Our target is a protein from the Planctomycetota that contains an alkyl sulfatase C-terminal domain, and we may be looking at just one domain of it.

Here is the target's sequence: MASPAPADFTAILARMIALIDTKLSPVQREKLATAMPSIQWEFPDVDTKLCLAASNDALRVAEPVDHPPFVVRMARSTLEDAAFGRRSLGAAFLAGRIHVRGMNPLRLREFIMLVDPLLESYREAYLESASPPSAPVS

The binder is a nanobody, which starts out as: QVQLVEYGGGSVQAGGYLRLSCVASGSLSDFLAMGWYRQAPGKERELVASILGPVGPDYADSVKGRFTISRDNAKNTVYLQMNSLKPEDTAVYYCAAVEFTGTSSSYWGQGTQVTVSS

Here is the predicted structure of the unmutated complex.
């Protein structure tokens, strides 16, 4: 199917962050916030940037900045391929499709714990946008 | 500058096994991702197995259950244990890695030949 407009992709990413927050335990959230209080996601192919701000009590969308301390950059299709099982993140890293700045071994542990919740949440957010639900209660 | 060198290739009959080694000139703790690719004559290079940090490995469907990737940080070595080998596994096998820092450039070994005869 045709990809949504850039504004629609930003909405999918924002929804993804909200869904990730529902999948983390308080301990997982605290560890993420300590290691990576800010994760900037960049998608140059669709001119989209979005920041995930992590604190002990929530994950939130924040404004992207010019020189983020931790950035993950990839094509939109790279994220979608991972989320839908067409290519693993390990494969994407080895193929040079994901660029990371500010990673170190300590951050990697918490980043890896985030991967499954992230991919699951992206898949859910994407499917919601492609087949909007009927006006649900609550 | 990181160098990767593969060892352990050779010829074996179908149903046999081989263990490939990839020795890094630097510390394995410097790598974000490591993996094995293979390329058969006339075919595109394909990913066989990969490790992303400490999380469990990932495998191509064609080798799942038969191949195991592992690493030994003390020896700066990544292994590929290949069991139940088939003629279709015949290829040059390459080790690859991506460091944590700087660019996302992959480092590659020169390859080692694996030949599986029926």
């Amino acid at each position: 199917m045709a990809s949504p407009a850039p504004a629609d992709f930003t909405a999918i990413l924002a929804r993804m962050i909200a869904l990730i927050d529902t999948k983390l335990s308080p301990v997982q959230r605290e560890k993420l916030a300590t290691a990576m209080p800010s994760i900037q996601w960049e998608f140059p192919d669709v001119d989209t940037k979005l920041c995930l701000a992590a604190s002990n009590d929530a994950l939130r969308v924040a404004e992207p900045v010019d020189h983020p301390p931790f950035v993950v950059r990839m094509a939109r299709s790279t994220l979608e391929d991972a989320a839908f099982g067409r290519r693993s993140l390990g494969a994407a890293f080895l193929a040079g499709r994901i660029h990371v700045r500010g990673m170190n071994p300590l951050r990697l542990r918490e980043f890896i714990m985030l991967v499954d919740p992230l991919l699951e949440s992206y898949r859910e957010a994407y499917l919601e946008s492609a087949s909007p639900p009927s006006a649900p209660v609550s | 500058q990181v160098q990767l060198v593969e060892y352990g290739g050779g010829s074996v009959q179908a149903g046999g096994y081989l263990r490939l080694s990839c020795v890094a000139s630097g510390s394995l703790s410097d790598f974000l991702a490591m993996g094995w690719y293979r390329q058969a004559p006339g075919k595109e290079r394909e990913l066989v197995a990969s490790i992303l940090g400490p999380v469990g490995p990932d495998y191509a469907d064609s080798v799942k259950g038969r191949f195991t990737i592992s690493r030994d940080n003390a020896k700066n070595t990544v292994y590929l244990q290949m069991n139940s080998l088939k003629p279709e596994d015949t290829a040059v096998y390459y080790c690859a890695a991506v460091e944590f820092t700087g660019t996302s450039s992959s480092y590659w070994g020169q390859g080692t030949q694996v030949t599986v005869s029926s």

The site on the target is mostly helical. One stretch runs from Leu89 to Ala95, and another supplies Pro105, Leu108, Ile112 and Val115. Loops contribute Ser88, Met103 and Asn104, and a strand adds Val100. We number straight along each chain, without an antibody numbering scheme.

Every structure and every gain or loss in binding here is a computed prediction, unconfirmed by experiment. In each trial we mutate the running best, initially the starting nanobody, and compare the two.

We begin with V98A in CDR3, where the binder's valine rests against the target's Leu94. The variant is predicted to bind more weakly. Alanine still reaches Leu94, but with two fewer carbons it probably covers the leucine less well. The starting design stays.

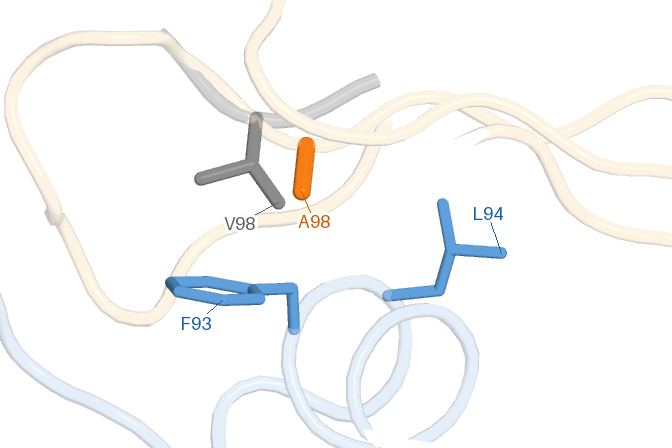
V98A beside the target's Phe93 and Leu94, with the old side chain in gray, the new one in orange and target residues in blue. These views use one predicted model apiece and draw its polar contacts as dashes; the discussion ignores those that don't recur across predictions.

Next comes A33S in CDR1, at an alanine that also touches the target's Leu94. The modelled interface deteriorates, so we keep alanine. Serine retains the contact, but a hydrogen bond from the binder's Ser106 to the Leu94 backbone disappears. A hydroxyl is likely a poor neighbour for leucine, which cannot replace the water it gives up.

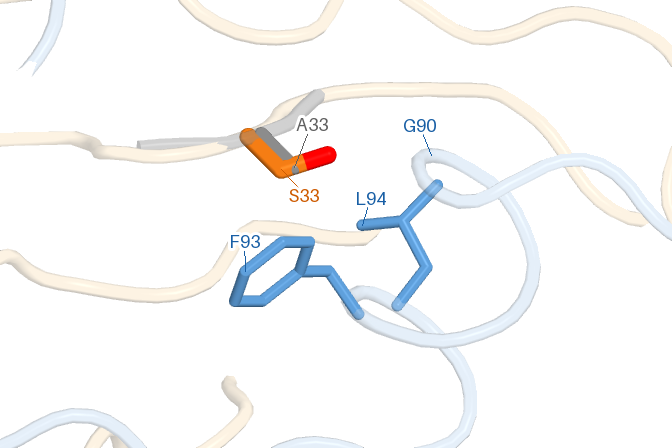
A33S with the target's Gly90, Phe93 and Leu94.

G56I puts a side chain on a CDR2 glycine that has no consistent contact with the target. This mutation is predicted to be advantageous, and it enters the running best. Isoleucine settles against the target's Ile112 and Val115, while the binder's Pro54 lets go of Leu108 and its Val55 lets go of Ile112. Covering two adjacent hydrophobic side chains on the helix apparently outweighs those losses.

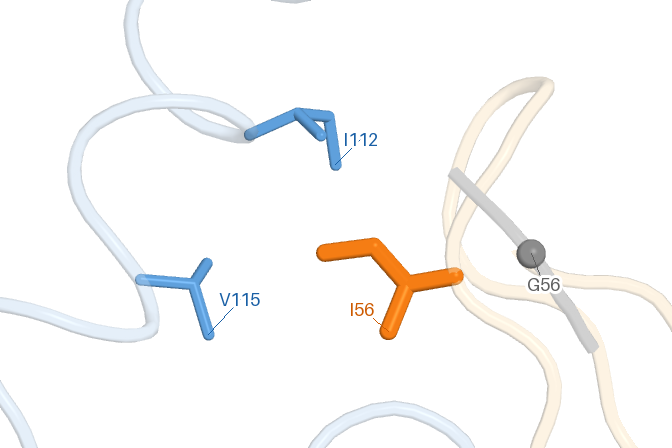
G56I with the target's Ile112 and Val115.

In the same loop we try G53Q, at a glycine that only grazes the target's Leu108 and Ile112. The variant underperforms in silico and is set aside. Glutamine grazes the same residues, so the contacts offer no explanation. Perhaps the loop needs the backbone freedom of glycine.

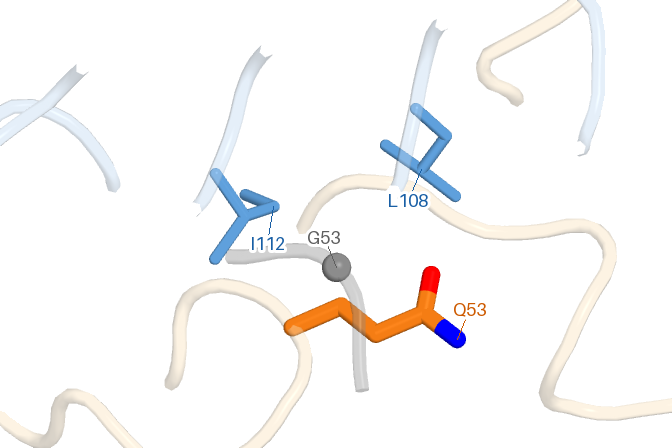
G53Q with the target's Leu108 and Ile112.

With V98E we return to the binder's valine against the target's Leu94. Now the design is predicted to bind much more weakly, and valine stays. Glutamate touches both Phe93 and Leu94, and the binder's Leu32 picks up Ile112, but its Asp58 loses a hydrogen bond to the target's Ser88. Burying a charge among nonpolar side chains probably costs far more than the added contact returns. Taken with the alanine result, this suggests a need for hydrophobic bulk here.

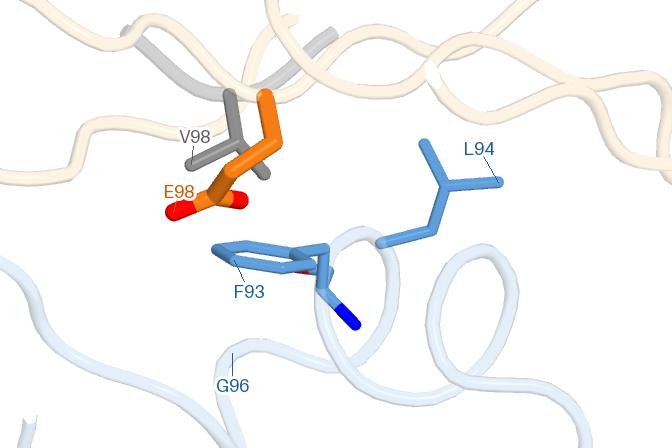
V98E with the target's Phe93, Leu94 and Gly96.

D58L replaces the CDR2 aspartate that lies against the target's Ser88 and hydrogen-bonds to it. The change is predicted to be severely damaging, and we drop it. The variant cannot be placed on the target with confidence, so we have no new contacts to inspect. Leucine's side chain cannot accept a hydrogen bond, and that bond may help fix the nanobody's orientation.

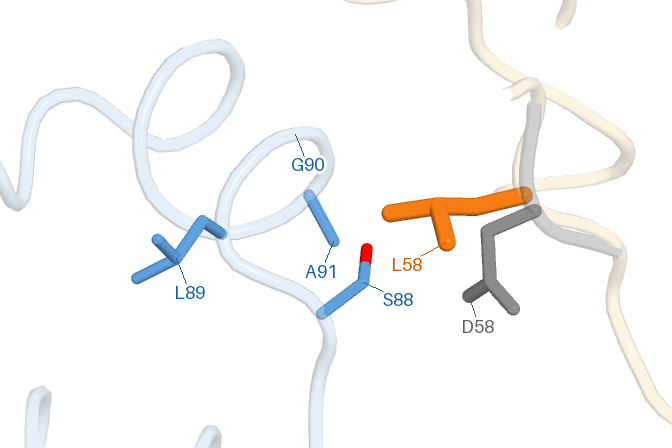
D58L, overlaid on the earlier design's pose, with the target's Ser88, Leu89, Gly90 and Ala91.

Over in CDR1, L32Q changes a leucine that sits against the target's Phe93. The modelled interface deteriorates sharply, leaving the running best as it was. Glutamine merely brushes Leu108, and although the binder's Ala33 now meets Phe93, its Phe100 loses the target's Asn104 and Pro105. A polar amide seems ill suited to this greasy patch, and the disturbance appears to spread to CDR3.

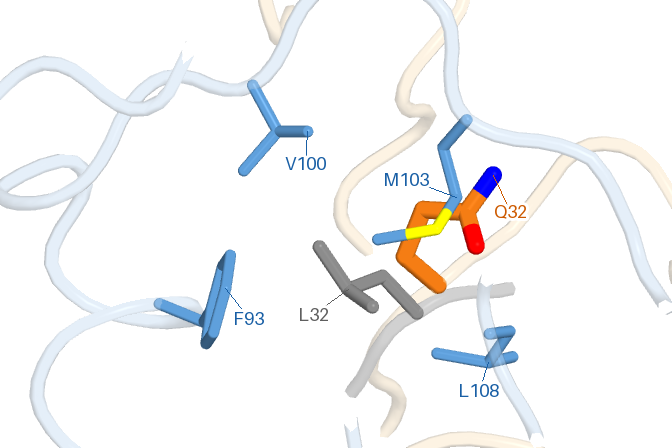
L32Q with the target's Phe93, Val100, Met103 and Leu108.

L32I takes that same leucine, with its contact to the target's Phe93, and swaps in its isomer. This variant outperforms the running best in silico and takes its place. Isoleucine touches Phe93 too, so the contacts alone do not account for the gain. It keeps the hydrophobic character that glutamine lacked, and branching closer to the backbone may give a snugger fit.

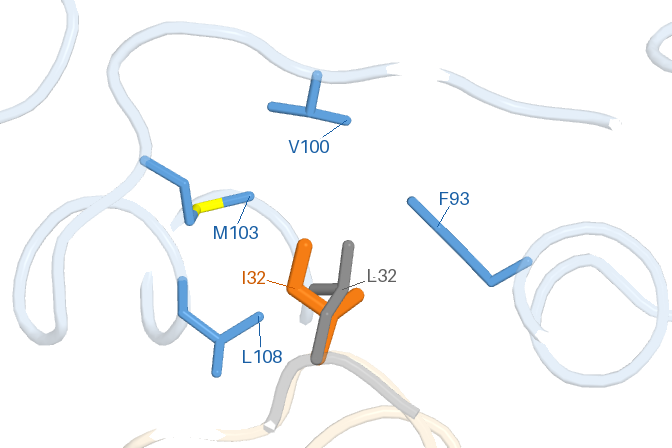
L32I with the target's Phe93, Val100, Met103 and Leu108.

E99R reverses the charge of a CDR3 glutamate that makes no lasting contact with the target. Predicted binding is essentially unchanged, and we keep glutamate. Arginine finds no partner either, which presumably explains why the charge matters so little.

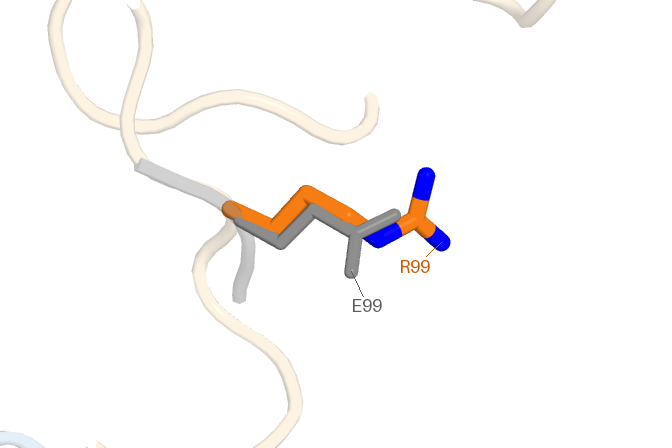
E99R, with no target residue near enough to be drawn.

Further along CDR3 is S106R, at a serine that only just touches the target's Leu94 in the running best. The mutation is predicted to be tolerated, without an advantage, so it is not carried forward. Arginine hydrogen-bonds to the Leu94 backbone, but a bond at the rim may be worth little when water can do the same job.

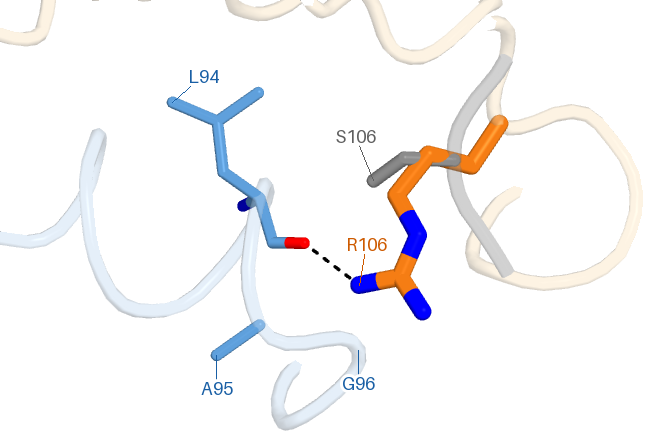
S106R with the target's Leu94, Ala95 and Gly96.

S106T makes a smaller change to that serine on the edge of the target's Leu94. The two designs perform about equally in silico, and serine remains. Threonine also bonds to the Leu94 backbone. Serine itself does so in some models, so neither replacement may be adding anything new.

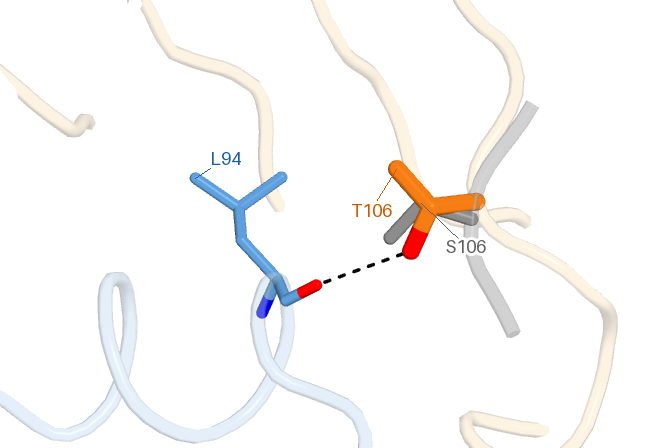
S106T with the target's Leu94.

Now consider L52N in CDR2, where the binder's leucine nestles among the target's Gly90, Phe93 and Ile112. The variant is predicted to bind far more weakly and is discarded. No reliable binding pose emerges. Leucine bridges the two helical stretches, and the shorter, polar asparagine probably cannot seal the nonpolar space between them.

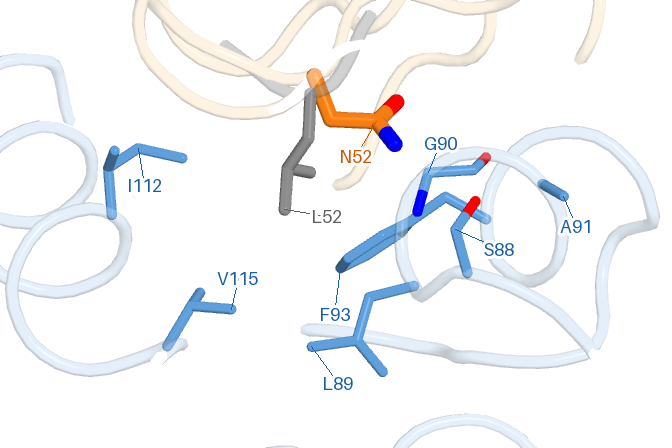
L52N, overlaid on the earlier design's pose, with target residues including Gly90, Phe93 and Ile112.

D58E lengthens the binder's aspartate, the hydrogen-bond partner of the target's Ser88, by one carbon. The modelled interface deteriorates, and aspartate stays. Glutamate still touches Ser88 and the binder's Val55 regains Ile112, but the hydrogen bond is gone. Together with the leucine result, this suggests that the position needs an acceptor at just the right distance, and that charge alone is insufficient.

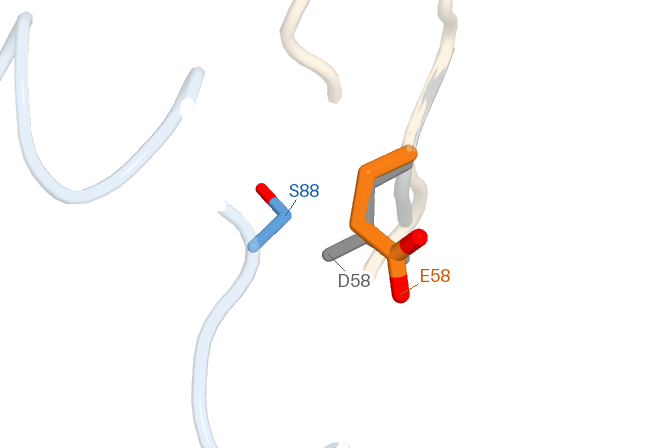
D58E with the target's Ser88.

S104G removes the side chain of a CDR3 serine that lightly touches the target's His99. The modelled interface is neither better nor worse, so we retain serine. Glycine makes no steady contact, and the light touch it gives up probably contributed little.

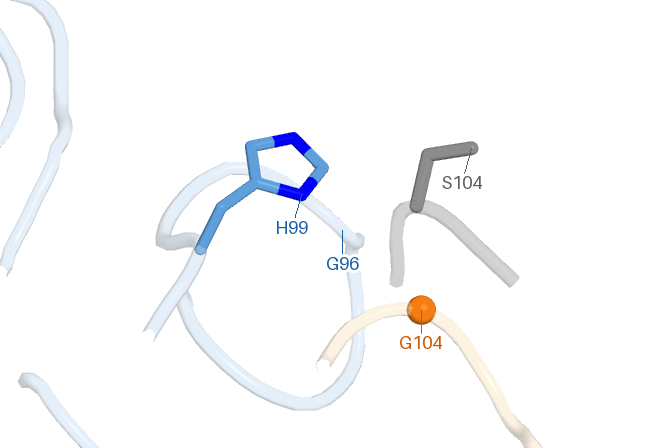
S104G with the target's Gly96 and His99.

F100I alters the CDR3 phenylalanine that lies against the target's Met103, Asn104, Pro105 and Leu108. The variant is predicted to bind more tightly and becomes the running best. Isoleucine touches the very same residues, so the contacts do not reveal why. A compact aliphatic group may fit this junction of loop and helix more comfortably than a broad, flat ring.

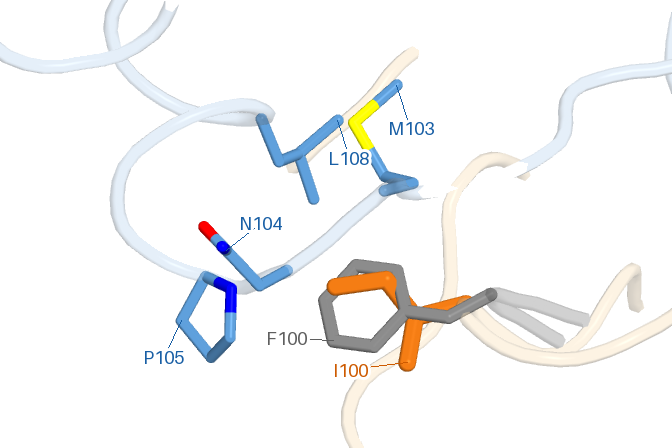
F100I with the target's Met103, Asn104, Pro105 and Leu108.

A33V enlarges the binder's alanine beside the target's Leu94. It is predicted to be tolerated but no better, and alanine stays. Valine reaches Gly90 and Phe93 as well as Leu94, and the binder's Ser104 gains a hydrogen bond to the target's His99. More contacts evidently need not improve the prediction. Recalling the serine variant, we can infer that staying nonpolar matters more here than a modest change in size.

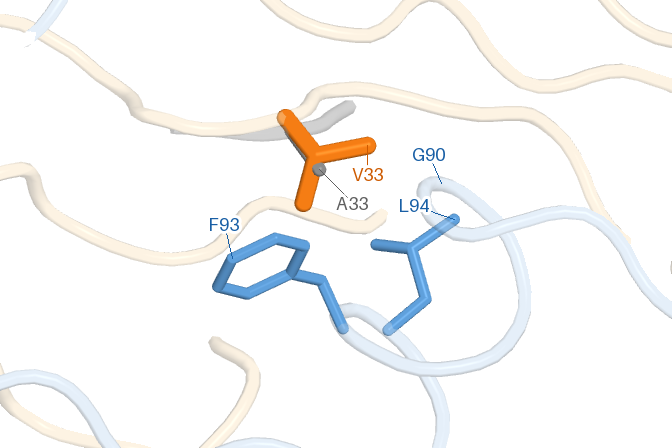
A33V with the target's Gly90, Phe93 and Leu94.

L52D puts an acid in place of the binder's leucine among the target's Gly90, Phe93 and Ile112. This design underperforms by a wide margin in silico, and we keep leucine. As with asparagine, its position on the target is too uncertain to describe. Both replacements likely leave a polar group where the target offers mainly hydrocarbon, and aspartate adds the cost of burying a charge.

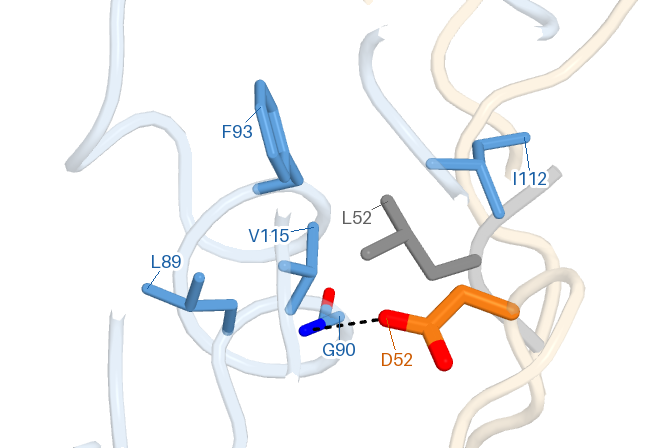
L52D with the target's Leu89, Gly90, Phe93, Ile112 and Val115.

We try S104G again, now with Ile100 in the binder and with the serine making no consistent target contact. Predicted binding holds about level, and serine is retained. Glycine only skims the target's Gly96, Ile98 and His99. In both backgrounds, this side chain appears dispensable.

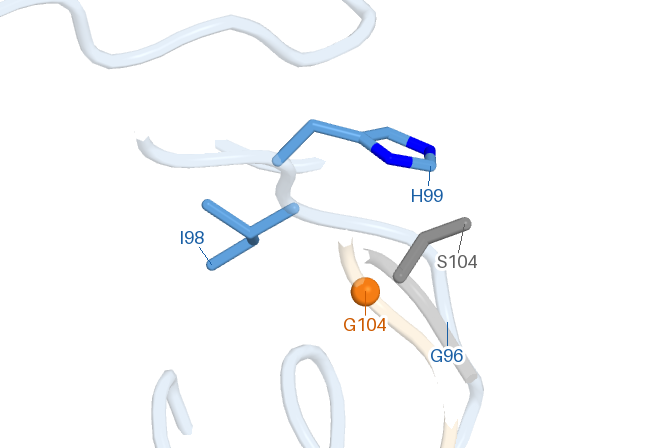
S104G with the target's Gly96, Ile98 and His99.

That brings us to the best design overall, which carries L32I, G56I and F100I. It is predicted to bind much more tightly than the starting nanobody, and its interface is modelled with confidence.

Its sequence is: QVQLVEYGGGSVQAGGYLRLSCVASGSLSDFIAMGWYRQAPGKERELVASILGPVIPDYADSVKGRFTISRDNAKNTVYLQMNSLKPEDTAVYYCAAVEITGTSSSYWGQGTQVTVSS

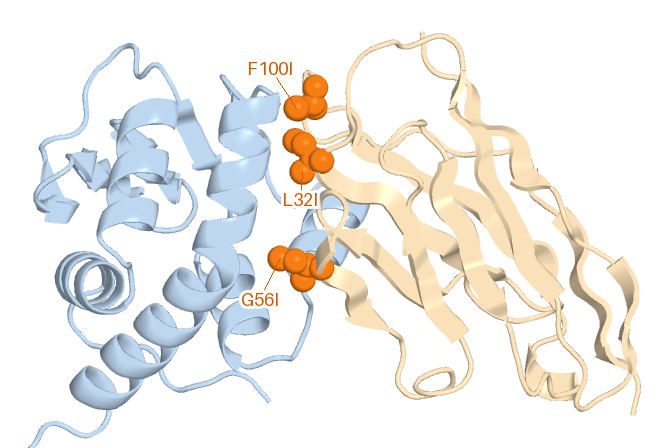
The whole final complex, with the target in pale blue, the binder in pale orange and the side chains that differ from the start as orange spheres.

So what does this target want? The predictions favor a hydrophobic face built largely from branched aliphatic side chains. The binder's Leu52 sits against the target's Gly90, Phe93 and Ile112. Around it, isoleucine is the preferred residue among those tried at binder position 32, against Phe93 and Met103, at 56, against Ile112 and Val115, and at 100, against Met103, Asn104, Pro105 and Leu108.

The target's Leu94 is best covered by valine at binder position 98 and a small nonpolar residue at 33. The framework's Tyr37 also touches Leu94, and its Leu47 meets the target's Ala91, though neither was varied. The polar contact to preserve runs from the binder's Asp58 to the target's Ser88, and it seems to need aspartate's short reach.

The predictions argue against polar or charged replacements at binder positions 32, 33, 52 and 98, against shrinking Val98, and against trading Gly53 for glutamine. Binder positions 99, 104 and 106 accept the changes tried but gain nothing from them. On this surface, the models favor well-fitted nonpolar side chains over extra hydrogen bonds at the rim.